# Reading a nanobody interface on a bacterial transcriptional regulator

The starting design is a nanobody that sits against a bacterial transcriptional regulator, using its three binding loops (CDR1, CDR2 and CDR3) and part of its framework.

Target sequence, possibly one domain of the protein: MKARIGIASEELVRKYILDISGGKIKHVEGMPNIWFTSLTELSQVLTNDNIKLLNMLSHERSNSVVKLAEITDRSVEELSISIEKLTSKGFVRIEICGNEERLTAIYTSFEFLVGKELETIL

Starting nanobody: QVQLVESGGGMVQPGGSLRLSCAASGFLIRYYGMSWVRRAPGKGPEWVSTISPLDGTTNYADSVKGRFTISRDNAKNTLYLQMNSLKPEDTALYYCAAHGGYSVEAHWGQGTQVTVSS

Predicted structure:
Amino acid sequence: MKARIGIASEELVRKYILDISGGKIKHVEGMPNIWFTSLTELSQVLTNDNIKLLNMLSHERSNSVVKLAEITDRSVEELSISIEKLTSKGFVRIEICGNEERLTAIYTSFEFLVGKELETIL
Amino acid sequence: QVQLVESGGGMVQPGGSLRLSCAASGFLIRYYGMSWVRRAPGKGPEWVSTISPLDGTTNYADSVKGRFTISRDNAKNTLYLQMNSLKPEDTALYYCAAHGGYSVEAHWGQGTQVTVSS
Repeated sequence: MKARIGIASEELVRKYILDISGGKIKHVEGMPNIWFTSLTELSQVLTNDNIKLLNMLSHERSNSVVKLAEITDRSVEELSISIEKLTSKGFVRIEICGNEERLTAIYTSFEFLVGKELETIL
Repeated sequence: QVQLVESGGGMVQPGGSLRLSCAASGFLIRYYGMSWVRRAPGKGPEWVSTISPLDGTTNYADSVKGRFTISRDNAKNTLYLQMNSLKPEDTALYYCAAHGGYSVEAHWGQGTQVTVSS
């Protein structure tokens, strides 16, 4: 489960995603599938602690935030903030099954694509 | 199972208003970027508006700024688009979409038709 991560302006990324959805272009294998708008944003989401959390989730099936708090001996409030950041960028999926939330790590390893060529292609 | 269902479209005269809804099931919209996208007859998709995950920051295409308002109700798991001062050029099939952090994989609804004509 490897994410290809790119950094580009919000406008360029939005156009790229829309052009793929509309059939104007095809998604090229090897192009980023998760985007950040800056290195600052990236560093706030993929912290060492959050990477450890992703690795833990990949070894556990269908964890809730409460169960994860028990396993890690951390507060639910602290974990909820981390999980929300990871989910908003597509690293974690939260599903609702009845009254429970289930957490799934989508990606646990990362490939970073940086450089002027991304902006040209976008 | 993830599902997005748009509603609220219809026929309206220029200058009129419509409110579109997008009911989501199988996931929580609070955690995702949610967008409205439209496709006019014979044209490709055009981004209309986005509401960011969590904090709810909104962004709009220049063509709709000041006329359209995106919002969400996290308790009802529903996304809205309030469309005012409608113009014939707003005629399109309107879709909602859920994006995981600007991921190329997004979930789309079937769309709801908006027609603006006299």

Numbering is sequential along each chain and follows no antibody scheme. CDR1 and CDR2 cover the target helix carrying Glu84, Thr87 and Ser88, with CDR1 extending to strand residues Ile94 and Ile96. CDR3 bridges from target Ser88 to the helical surface around Glu10, Val13 and Ile17, while the framework rests on target Arg14, Leu18 and Ser21. All structures here are model-generated, and their effects on binding are computed, not measured.

Each candidate is made from, and compared with, the best design so far, called the parent sequence. Edits always refer to the binder.

## 1. Tyr31Phe

With Tyr31Phe in CDR1, the candidate is predicted to bind about as well as the starting design. Either ring lies against target Glu84, Thr87 and Ile94, suggesting that the hydroxyl adds little. Tyrosine stays.

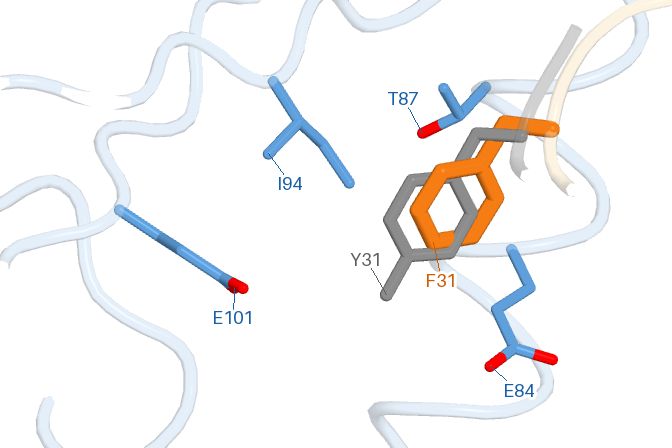
Tyr31Phe, with the old side chain gray, the new one orange, and target Glu84, Thr87, Ile94 and Glu101 blue. Each close-up shows one of several predicted models, with close polar atoms joined by dashes; the text follows the consensus of the predictions, so the two can differ.

## 2. Pro53His

Pro53His in CDR2 makes the nanobody less likely to bind, by the model, and is dropped. Proline rests against target Ser88, whereas histidine cannot be placed reliably. The larger ring may not fit, but the uncertain structure leaves the cause open.

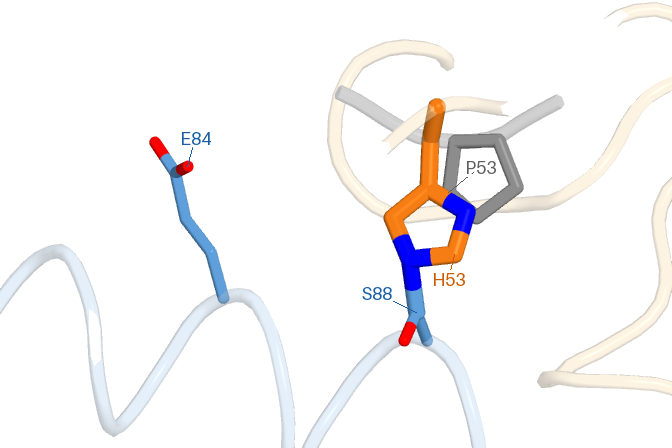
Pro53His beside target Glu84 and Ser88.

## 3. Leu28Arg/Gly100Gln

Leu28Arg/Gly100Gln is expected to give a stronger binder and becomes the parent sequence. In CDR1, Arg28 keeps leucine's contact with target Ile96 and adds a salt bridge to target Glu101. In CDR3, Gly100 only grazes target residues 88 to 90, while Gln100 packs against target Gly90 and hydrogen bonds to the backbone of Thr87 and Val92.

A glutamine amide can both donate and accept hydrogen bonds, which suits exposed backbone. Either edit or both could explain the gain, which comes although binder Trp108 loses contact with target Ser21.

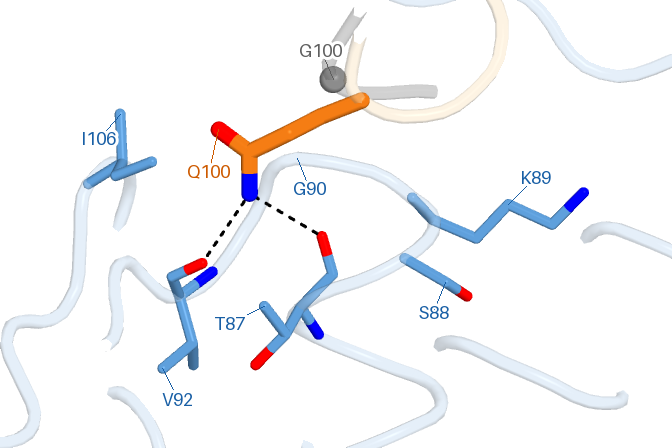
Gly100Gln among target Thr87, Ser88, Lys89, Gly90 and Val92.

## 4. Pro53Ala

Pro53Ala leaves predicted binding essentially unchanged and is not kept. Alanine touches target Ser88 as proline does. Together with the histidine result, this suggests that compactness matters more here than proline's rigid ring.

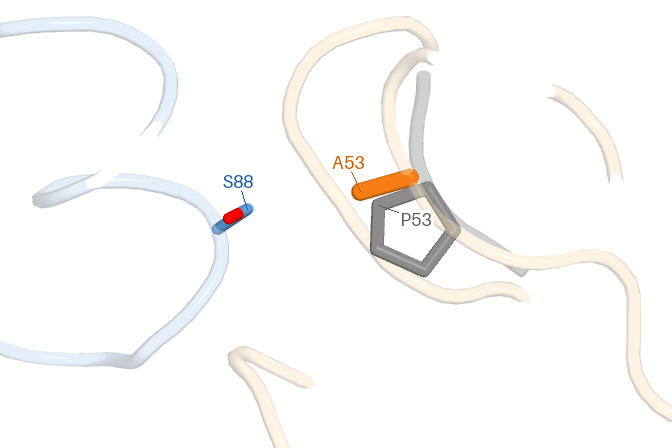
Pro53Ala next to target Ser88.

## 5. Tyr102Phe

The CDR3 edit Tyr102Phe yields a candidate about as likely to bind, by the model, so the parent sequence stands. Phenylalanine still meets target Glu10 and Val13 but loses tyrosine's packing and backbone hydrogen bond with Trp35. New contacts elsewhere, including binder Val104 against target His27, may compensate.

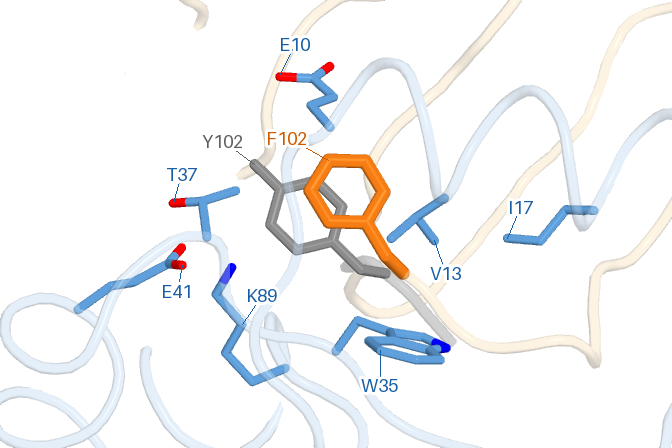
Tyr102Phe with target Glu10, Val13, Ile17 and Trp35.

## 6. Gly101Thr

Carrying Gly101Thr in CDR3, the nanobody is predicted to bind worse, and glycine is retained. The backbone hydrogen bond from Gly101 to target Ser88 disappears. Threonine instead bonds to the backbone of target Asn33 and touches Asn33 and Ile34. Its branched side chain probably shifts how the loop sits.

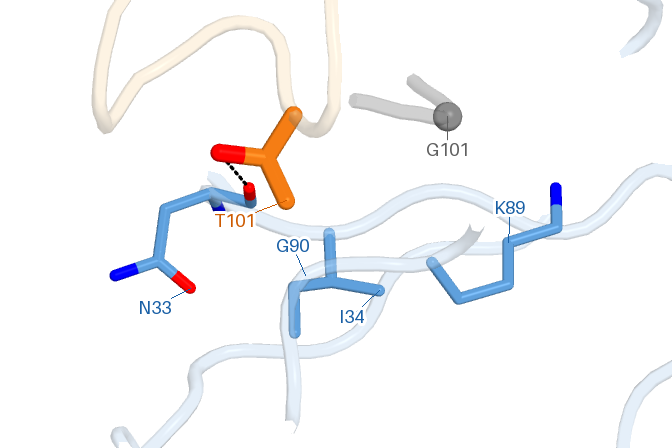
Gly101Thr near target Asn33, Ile34, Lys89 and Gly90, with the old binder laid onto the new pose.

## 7. Gly101Tyr/Tyr102Lys

A weaker binder is expected from Gly101Tyr/Tyr102Lys, and neither edit is kept. Tyr101 leans on target Lys89 without glycine's bond to Ser88. Lys102 still reaches target Glu10 and Trp35 but gives up Val13 and the backbone bond to Trp35. Binder Gln100 also loses its bond to target Thr87, suggesting a disturbance along the loop that cannot be assigned to one edit.

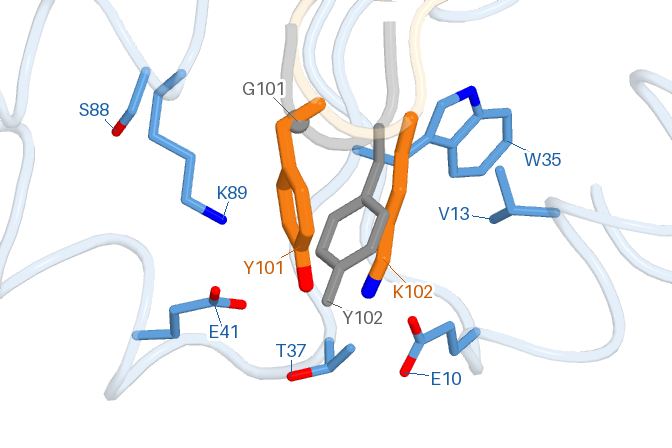
Gly101Tyr/Tyr102Lys with target Glu10, Val13, Trp35, Ser88 and Lys89.

## 8. Leu54Ile

Leu54Ile in CDR2 is predicted to bind neither better nor worse. Both isomers lie against target Glu84, so the position of the branch seems unimportant for this contact. Leucine remains.

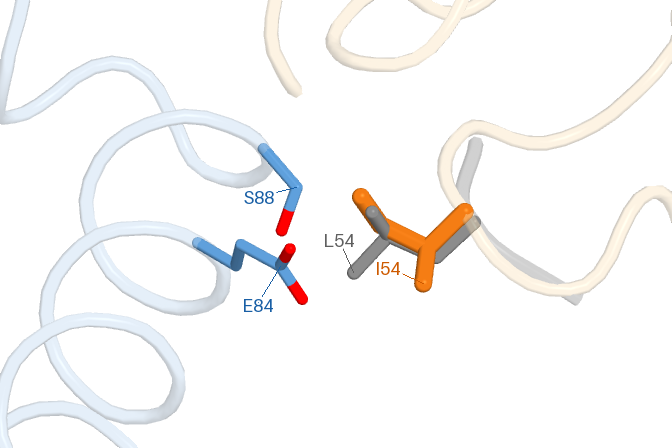
Leu54Ile beside target Glu84 and Ser88.

## 9. Gly26Glu/Gly101Ala

By the model, Gly26Glu/Gly101Ala is less likely to bind, so it is set aside. In CDR1, Gly26 skims target residues 94 to 96, and Glu26 skims only Ile96. Ala101 preserves the backbone bond to target Ser88 and adds contact with Lys89. These contacts do not explain the decline. Either glycine might permit a backbone shape that other residues resist.

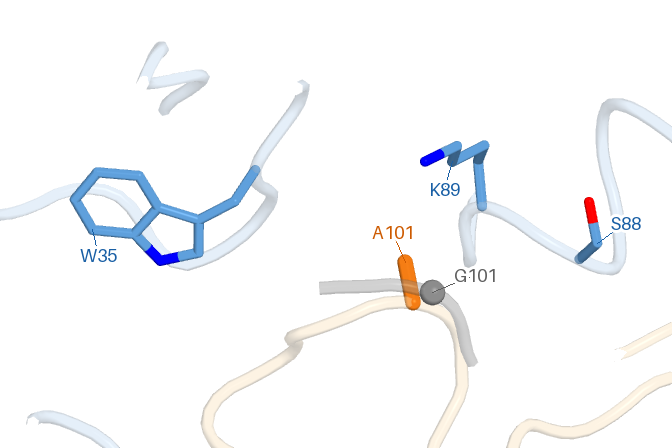
Gly101Ala near target Trp35, Ser88 and Lys89.

## 10. Phe27Tyr/Tyr31Leu

The CDR1 pair Phe27Tyr/Tyr31Leu is predicted to bind better, and both edits enter the parent sequence. Either ring at position 27 only brushes target Ile94 and Ile96. Leu31 retains tyrosine's packing against target Glu84 and Thr87 but loses Ile94.

Nearby, binder Arg28 trades contact with target Ile96 for a salt bridge to Glu84. Binder Leu54 gains target Ser88 and binder Val104 gains target His27, while framework Pro45 leaves target Leu18. The smaller leucine may let the interface resettle, though neither edit is tested alone.

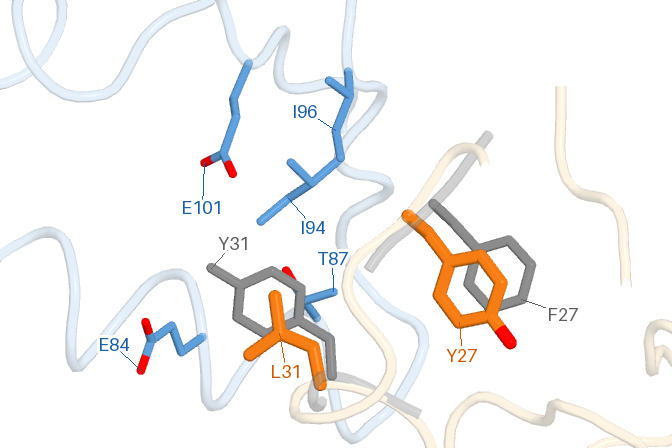
Phe27Tyr/Tyr31Leu with target Glu84, Thr87, Ile94, Ile96 and Glu101.

## 11. Gln100Tyr

Gln100Tyr is expected to weaken binding and is rejected. Tyrosine packs against and hydrogen bonds to target Arg93, replacing glutamine's contact with Gly90 and its bonds to the Thr87 and Val92 backbone. Hydrogen bonds gained elsewhere do not rescue the candidate, which suggests that glutamine is a valuable anchor.

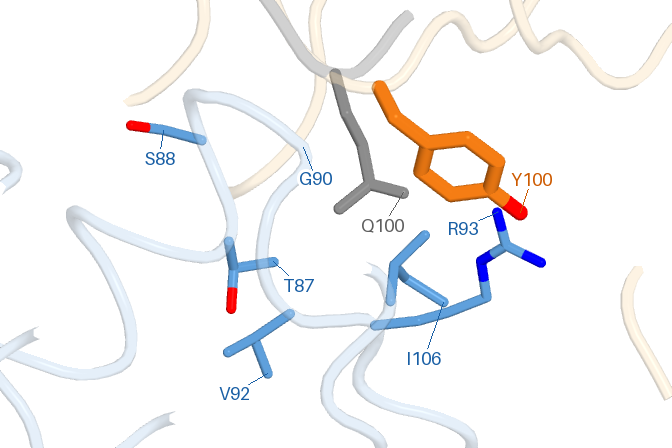
Gln100Tyr among target Thr87, Gly90, Val92 and Arg93.

## 12. Gly26Ser/Leu54Val

With Gly26Ser/Leu54Val, the nanobody is predicted to bind far worse, and the parent sequence is unchanged. Ser26, like glycine, hardly reaches the target. Val54 makes no lasting contact, whereas leucine lies against target Glu84 and Ser88. Valine may be too short, since isoleucine is tolerated, but losing the flexibility of Gly26 could also contribute.

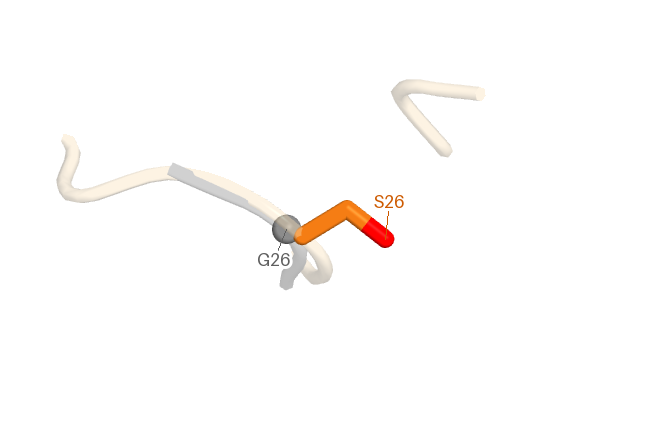
Gly26Ser, with no target residue close enough to be drawn.

## 13. Ala106Val

Ala106Val in CDR3 makes the candidate more likely to bind, by the model, and is carried forward. Alanine has no consistent target contact, and valine only grazes target Ile17. Elsewhere, binder Tyr102 gains a backbone bond to target Trp35 and packing against Thr37, and framework Pro45 returns to target Leu18. The benefit may therefore be indirect, with the larger hydrophobic side chain steadying the loop.

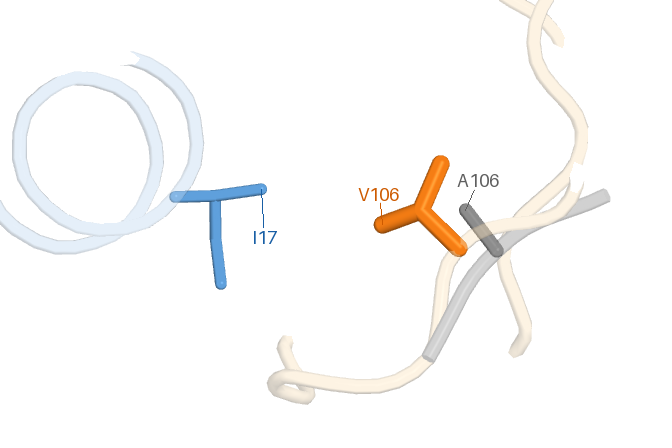
Ala106Val near target Ile17.

## 14. Arg30Tyr/Val104Met

Arg30Tyr/Val104Met is expected to be a comparable binder and is not adopted. In CDR1, Tyr30 replaces arginine's salt bridge to target Glu84 with a hydrogen bond and packing. In CDR3, Met104 exchanges target Ile17 for Tyr16 while keeping His27, Asn33, Trp35 and the backbone bond to Asn33. Both swaps may be neutral, or their effects may cancel.

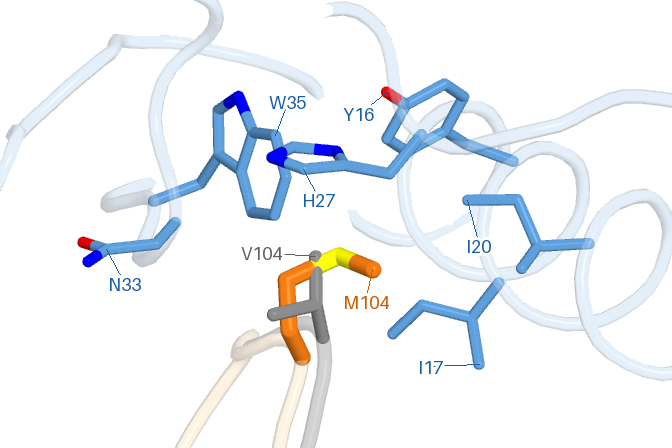
Val104Met among target Tyr16, Ile17, His27, Asn33 and Trp35.

## 15. Tyr102His

After Tyr102His, predicted binding is much the same, so tyrosine stays. Histidine keeps the packing against target Glu10, Val13 and Trp35 and the backbone bond to Trp35. It loses target Thr37 but hydrogen bonds to Glu10. As with phenylalanine, another flat ring appears sufficient.

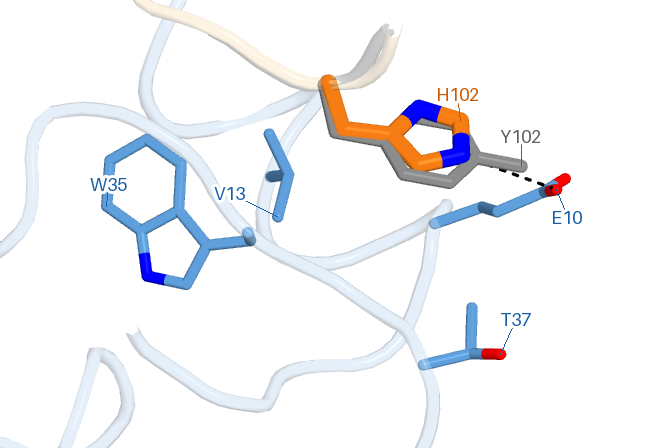
Tyr102His with target Glu10, Val13, Trp35 and Thr37.

## 16. Ser103Tyr/Val104Leu

The CDR3 pair Ser103Tyr/Val104Leu is predicted to bind worse and is discarded. Ser103 touches target Ile34, whereas tyrosine finds no stable partner. Leu104 meets only target Tyr16, losing valine's packing against Ile17, His27, Asn33 and Trp35 and its backbone bond to Asn33. The loop's backbone bonds to target Ser88 and Trp35 also vanish, so added bulk at either position may displace CDR3.

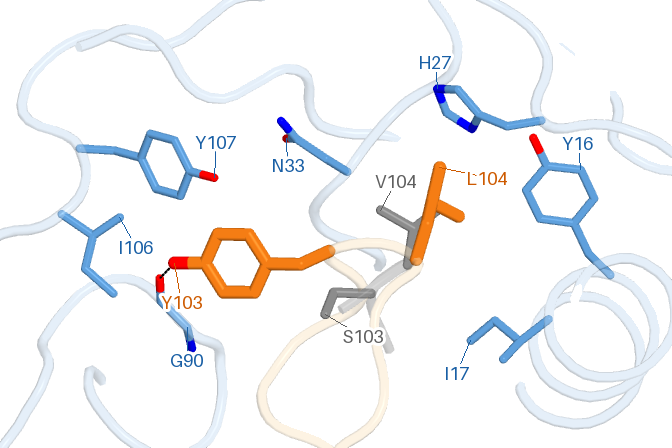
Ser103Tyr/Val104Leu near target Tyr16, Ile17, His27, Asn33 and Gly90.

## The resulting design and what the target favors

The best design overall is candidate 13, Phe27Tyr/Leu28Arg/Tyr31Leu/Gly100Gln/Ala106Val, which is predicted to bind far better than the start.

Final nanobody: QVQLVESGGGMVQPGGSLRLSCAASGYRIRLYGMSWVRRAPGKGPEWVSTISPLDGTTNYADSVKGRFTISRDNAKNTLYLQMNSLKPEDTALYYCAAHQGYSVEVHWGQGTQVTVSS

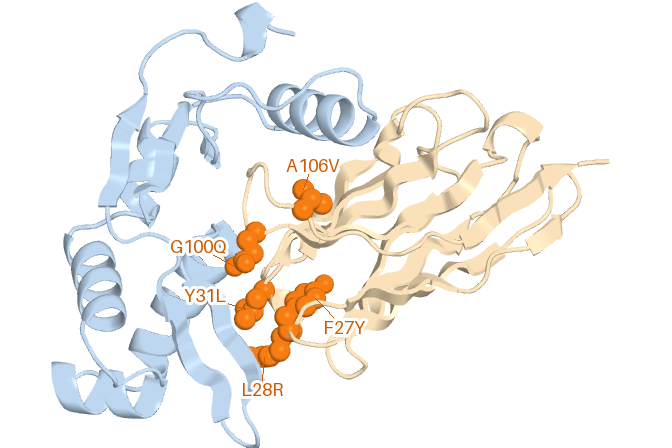
The final complex, with the target pale blue, the binder pale orange, and side chains that differ from the start as orange spheres.

The predictions favor a CDR3 that hydrogen bonds to the target's backbone. That means glutamine at binder position 100 for target Thr87 and Val92, glycine at 101 for Ser88, and an aromatic residue at 102 beside Trp35. Binder Ser103 and Val104 continue the contact, with Val106 apparently supporting the loop.

Around this core, the favored binder places Arg28 and Arg30 opposite target Glu101 and Glu84, although Arg30Tyr/Val104Met is tolerated. It has Leu31 together with Tyr27, a compact residue at 53, and leucine or isoleucine at 54. Framework Val37 and Pro45 cover target Leu18, and framework Trp47 rests on target Arg14.

The predictions disfavor histidine at binder position 53, tyrosine at 100 and replacing Gly101. On the less direct evidence of paired edits, they also argue against replacing Gly26, shortening Leu54, or enlarging positions 103 and 104 together.